Interviewer: The target is an OmpH family outer membrane protein from Gammaproteobacteria: MRFFAFILVLLSGSLQAQPLKIGYINIDHLVSSSPQFIQANQVVIKAFQPQEKQLLALSKRIQLSADTFNKNSKTLTQVERKIEIKKIANLEYQLKQQAQTLKKQLKLKNEQELSKIQDLINRVIKQVAKDQNFDLILYQEVAYASKKINITPIISQKLRLLFE

The starting nanobody, numbered sequentially along its chain, is: QVQLQESGGGLVQAGGSLRLSCAASGNIGSGLNMGWYRQAPGKEREFVAGISSSYTNYADSVKGRFTISRDNAKNTVYLQMNSLKPEDTAVYYCAALDKSTLTTYWGQGTQVTVSS

This is the structural model for those sequences.
């Protein structure tokens, strides 16, 4: 009569917490290499080409007026010279005001276009985090991130497929 | 649910050409952005080319050699690969992206091998 000893193997299901899944994104590289950012730069350039042409035309008009005055000043009366100097000064003031306005409008348009890109990138990051079960994704200056946790290529590749 | 089927892979000599196709089926709904990715042995999957309703874009390594196109009637995207190099050897994957959900669908992949 043969007795088999049954060895009960306890499968220890450890109640260990799973390691956090952390991702890192080089945000400056991601944005600057994205087709959305390249397109946004062209949108800004096109939006302000007419105003830039107007500034250039006004600058040329000032230069021509100054050159004409310098050539002809000896044939003008003192009153006529003062009138021409004041005209040139008024044109220079207009150039300054239009340049300041353009600089302000250009800054605002750049900020608007960058905000759209940031909103898109944030939505993509959230979807990737959900799909791949990331607990944390960092995208600011980090002293060190291993290649294993660098997900910049994943985000960049999705941005390329999203490009309109 | 979107299903993607790649075809047209194979072995080709350096300098040669190959045309990949990807047919989309299932719930295609409001239209998809489509593209091609590739993965060489021991490397990460990388973007090759993408097509939307109004734009195409390419990885720098394939610009001027590869052309992506779409036949909307057949729900099929193509990748024409010219001037092939051994470094183009990879499994090529079709991808489709639903713009509203940001969900990406993948094909099974087709092998492209470029011999020197």

Designer: All structures and binding outcomes here are computed predictions, not laboratory measurements.

Interviewer: What happens with Tyr55→Gly + Leu102→Pro?

Designer: The design underperforms badly in silico. Originally, Tyr55 in CDR2 rests against the target's Phe163 and Glu164. Leu102 in CDR3 lies against target residues Arg123, Val124, Gln127 and Leu162, and its backbone hydrogen-bonds to Lys158. The variant has no reliable placement, and neither substitution can be blamed individually.

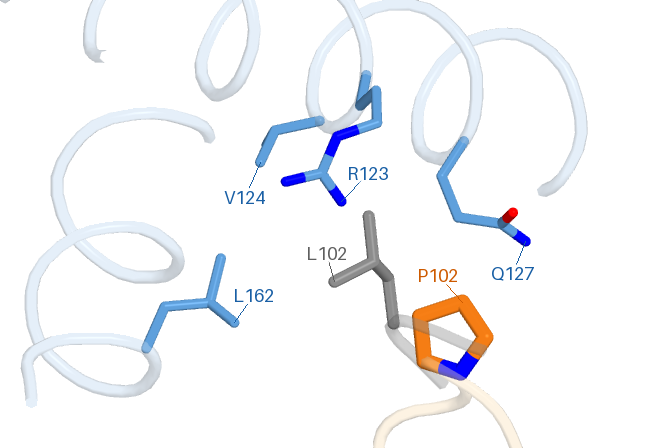
Leu102→Pro overlaid on the earlier pose near Arg123, Val124, Gln127 and Leu162, with the old side chain gray, the new orange and target residues blue. Dashes in these pictures mark polar contacts in a single prediction; the text goes by what most predictions agree on, which may be fewer bonds.

Interviewer: And Leu102→Ala alone?

Designer: It is predicted to be severely damaging, again leaving the binding position uncertain. Alanine's methyl group probably covers too little of the helical patch around the target's Val124 and Leu162.

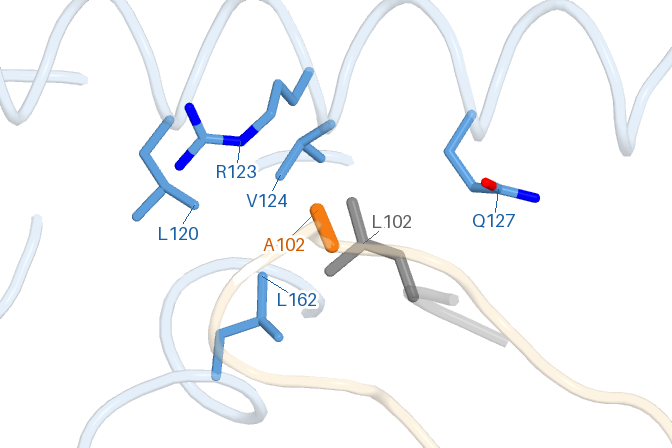
Leu102→Ala beside target residues Leu120, Arg123, Val124, Gln127 and Leu162.

Interviewer: What about Ser52→Arg + Tyr58→Phe in CDR2?

Designer: The score is about level with the parent sequence. Ser52 touches the target's Glu164 and hydrogen-bonds to the Phe163 backbone, whereas the longer arginine bonds to the backbones of Arg160, Leu161 and Phe163. Binder position 58 loses its backbone bond to Arg160, so gains and losses may cancel.

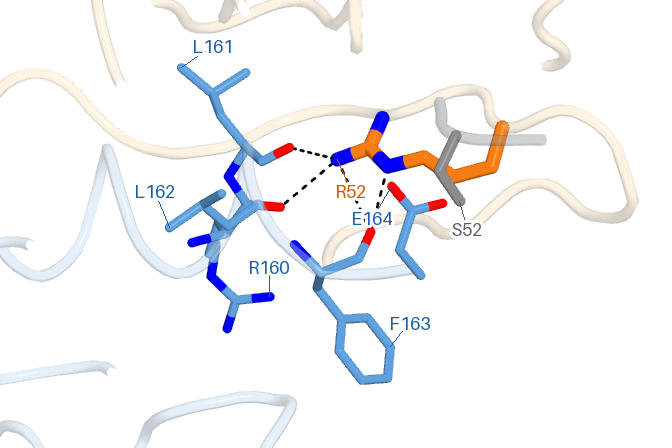
Ser52→Arg with the target stretch from Arg160 to Glu164.

Interviewer: How does Leu97→Ile fare in CDR3?

Designer: It outperforms the starting design in silico and becomes the parent sequence. Leucine contacts the target's Lys158, Leu161 and Leu162. Isoleucine keeps the two leucines, while binder Thr104 gains a hydrogen bond to Lys158. Branching nearer the backbone may settle the loop while preserving a hydrophobic match.

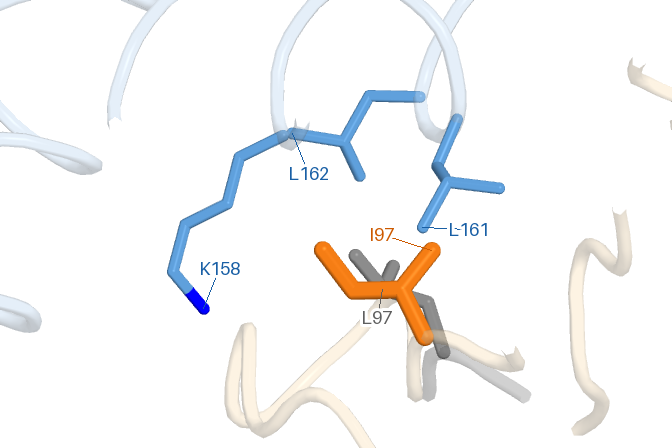
Leu97→Ile beside target residues Lys158, Leu161 and Leu162.

Interviewer: With Ile97 in place, what does Tyr55→Gly + Leu102→Pro do?

Designer: Now the pair is predicted to be tolerated, without displacing the parent sequence. Gly55 gives up the target's Glu164, but binder Ser52 and Ser54 hydrogen-bond to it. Pro102 still meets the target's Val124, Gln127 and Leu162, losing Arg123 and the Lys158 bond. The same pair can therefore behave very differently after one change elsewhere.

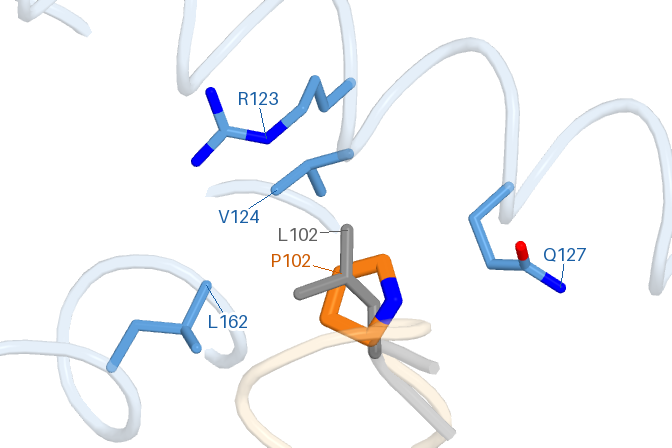
Leu102→Pro beside target residues Arg123, Val124, Gln127 and Leu162.

Interviewer: And Ser52→Arg by itself?

Designer: The modelled interface is essentially no better or worse. Arginine trades serine's contact with the target's Glu164 for the same three backbone bonds as before. Meanwhile, binder Arg45 and Tyr58 lose their bonds to the target's Gln157 and Arg160, which may offset the gain.

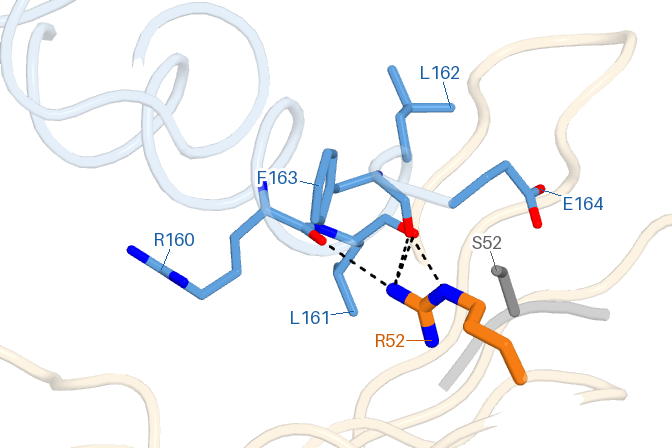
Ser52→Arg alongside target residues Arg160 through Glu164.

Interviewer: What comes of Thr101→Met in CDR3?

Designer: That design is inferior by the score. Both side chains only graze the target's Gln127, so methionine's hydrophobic length finds little use. Neighboring Leu102 loses its backbone bond to the target's Lys158, hinting at a shifted loop, though the tolerated proline design lacks that bond too.

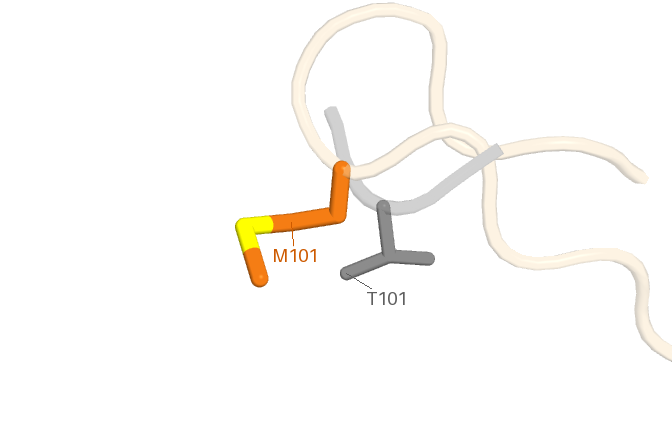
Thr101→Met, with no target residue close enough to be drawn.

Interviewer: How about Thr104→Ser, further along that loop?

Designer: The modelled interface improves, and Ser104 joins the parent sequence. Either hydroxyl can hydrogen-bond to the target's Lys158. Binder Ala95 now meets the target's Leu161, Trp106 meets Gln157 and Tyr55 regains Phe163, although two backbone bonds disappear elsewhere. Removing threonine's methyl may allow a snugger fit.

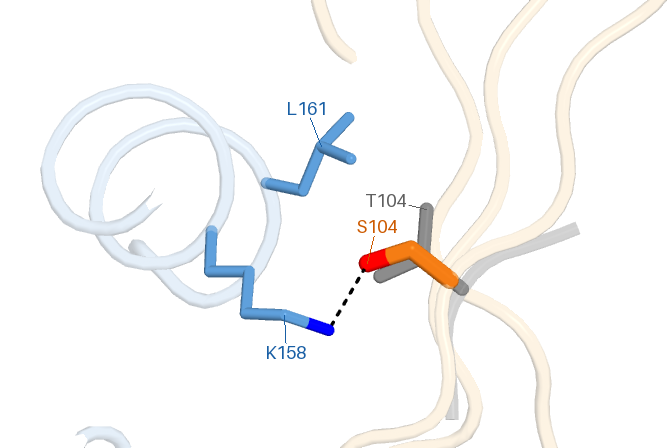
Thr104→Ser near target residues Lys158 and Leu161.

Interviewer: What does Gly35→Pro do in CDR1?

Designer: It underperforms in silico. Proline presses against the target's Leu161, which glycine only brushes. However, binder Tyr37 loses both its Leu161 contact and its bond to the Gln157 backbone, and binder Asn33 switches its bond from Leu161 to Phe163. The rigid ring plausibly disturbs its neighbors.

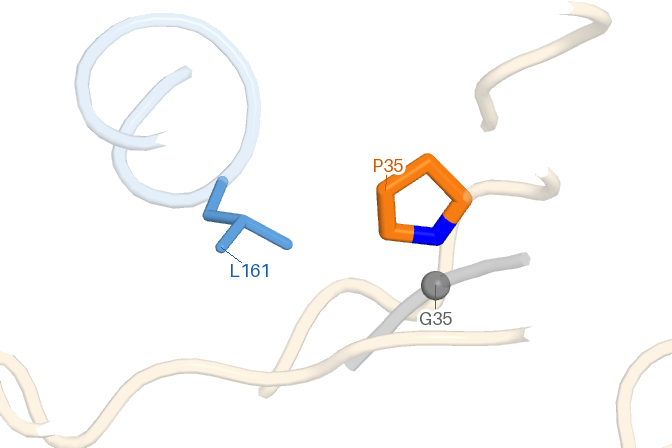
Gly35→Pro next to the target's Leu161.

Interviewer: And Met34→Phe + Thr103→Lys?

Designer: Together they are predicted to be advantageous, and both enter the parent sequence. Before and after, position 34 in CDR1 scarcely reaches the target's Leu161, and position 103 in CDR3 skims Gln127, Asp131 and Lys158. These contacts don't explain the gain, and neither substitution can take sole credit.

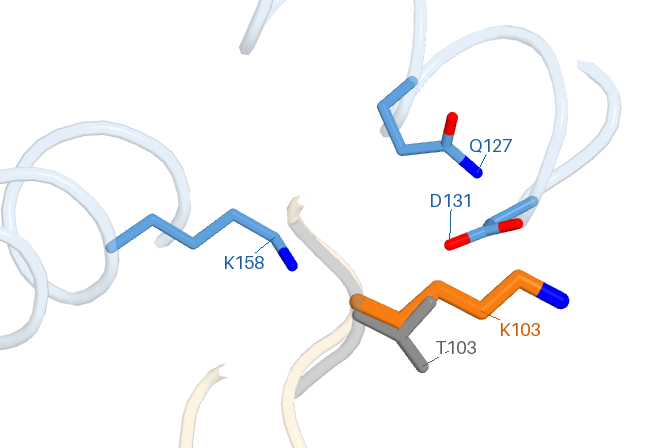
Thr103→Lys near target residues Gln127, Asp131 and Lys158.

Interviewer: What is the effect of Ser54→Thr in CDR2?

Designer: By the score it is roughly neutral, so serine stays. Serine has no consistent partner here, and threonine only brushes the target's Glu164. An extra methyl at this edge seems to matter little.

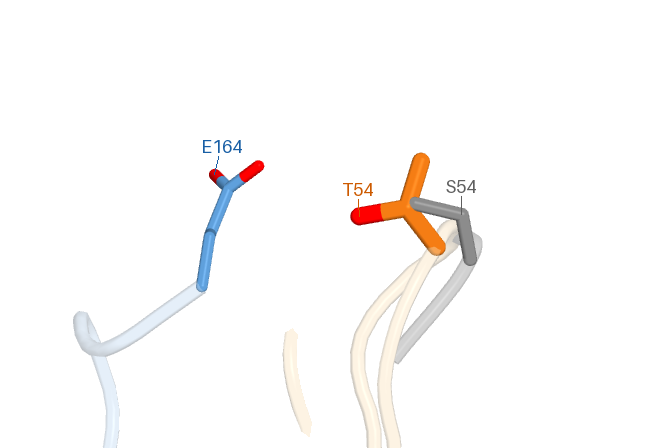
Ser54→Thr near the target's Glu164.

Interviewer: What about Ser52→Asp + Ile97→Val?

Designer: The modelled interface deteriorates. Aspartate still touches the target's Glu164, but puts two negative charges together, and binder Tyr55 loses its contact there. Valine meets the target's Lys158, Leu161 and Leu162, as isoleucine does in this parent sequence, with one carbon fewer. Repulsion is a plausible cause, but thinner packing could contribute.

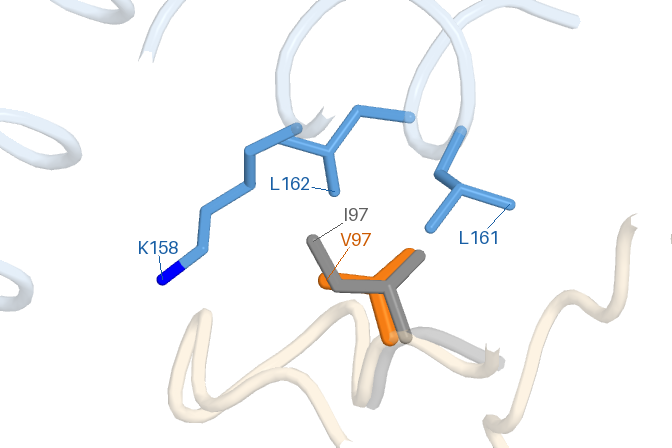
Ile97→Val beside target residues Lys158, Leu161 and Leu162.

Interviewer: How does Asp98→Asn in CDR3 compare?

Designer: It is predicted to be tolerated, with no clear benefit, and is not kept. Neither residue engages the target consistently, which may be why removing the charge makes little difference.

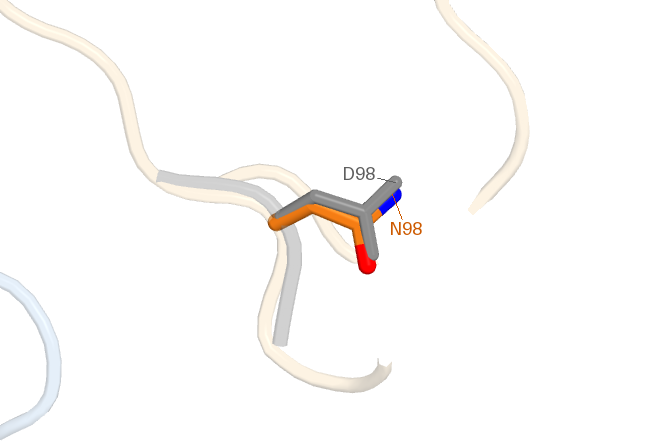
Asp98→Asn, with no target residue within drawing range.

Interviewer: And Asn33→Tyr in CDR1?

Designer: Tyrosine is inferior by the score. It lies against the target's Leu161, Leu162 and Glu164 and hydrogen-bonds to Glu164, but gives up asparagine's bond to the Leu161 backbone. Binder Ser52 also loses touch with Glu164. A compact amide pairing with the backbone seems to suit this spot better than a broad ring.

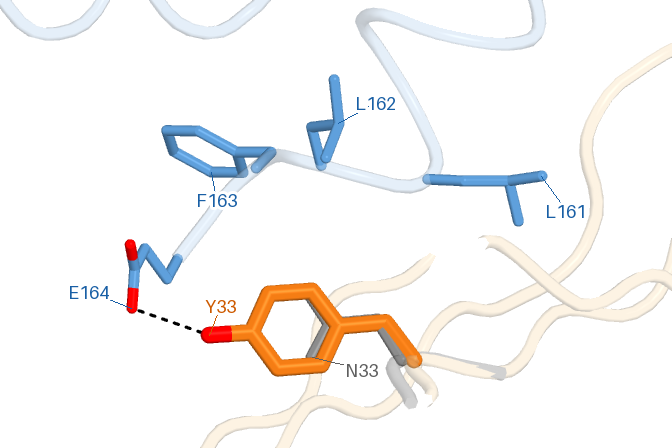
Asn33→Tyr with target residues Leu161, Leu162, Phe163 and Glu164.

Interviewer: What happens with Asn33→Ser + Leu102→Val?

Designer: The modelled interface deteriorates sharply, despite new bonds from the binder's Lys99 and Ser100 backbones to the target's Arg123. The shorter serine loses the bond to the target's Leu161, while valine keeps all of leucine's partners. That lost bond echoes the tyrosine result, but valine's smaller size may also matter.

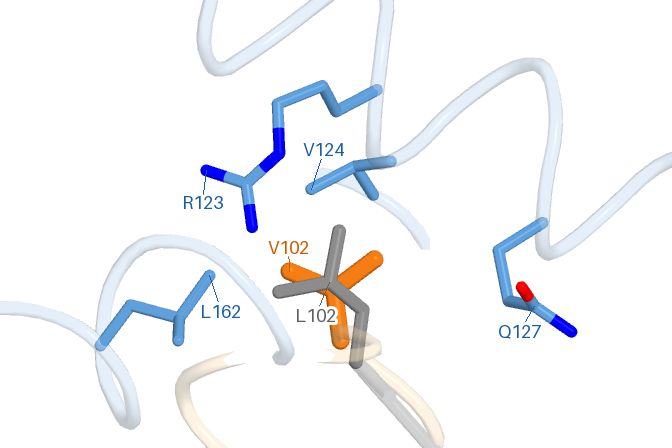
Leu102→Val beside target residues Arg123, Val124, Gln127 and Leu162.

Interviewer: Which design is best overall?

Designer: The one carrying Met34→Phe + Leu97→Ile + Thr103→Lys + Thr104→Ser. It far outperforms the start in silico, with moderate confidence in its predicted interface. Its sequence is: QVQLQESGGGLVQAGGSLRLSCAASGNIGSGLNFGWYRQAPGKEREFVAGISSSYTNYADSVKGRFTISRDNAKNTVYLQMNSLKPEDTAVYYCAAIDKSTLKSYWGQGTQVTVSS

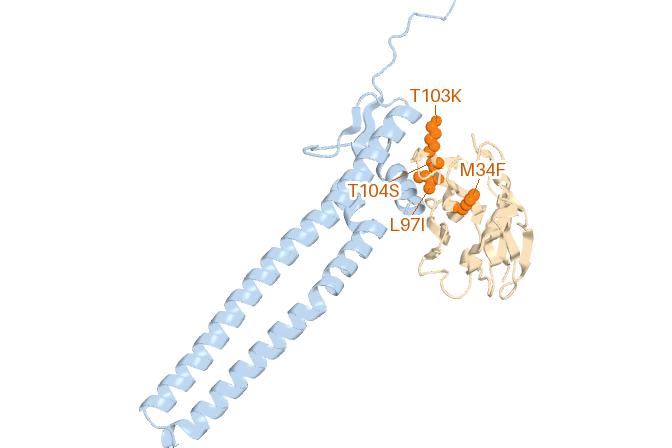
The final complex, with the target pale blue, the binder pale orange and side chains that differ from the start as orange spheres.

Interviewer: So what does this target want from a binder?

Designer: The predictions favor hydrophobic CDR3 side chains against its helices: isoleucine at 97 on the target's Leu161 and Leu162, and leucine at 102 across Val124 and Leu162. They also favor compact polar residues, with Asn33 bonding to the target's Leu161 backbone and Ser104 to Lys158.

Around these, the best model has salt bridges from binder Lys99 to the target's Glu164 and from binder Glu44 to Lys147. Framework aromatics Tyr37, Phe47 and Trp106 cover the target's Gln157, Arg160 and Leu161, though none is varied here. Phe34 and Lys103 are supported only as a pair.

The predictions argue against alanine at binder position 102, proline at 35, methionine at 101 and replacing Asn33, and more tentatively against a negative charge beside the target's Glu164. Extra contacts alone are a poor guide, since they can come at the expense of neighboring ones.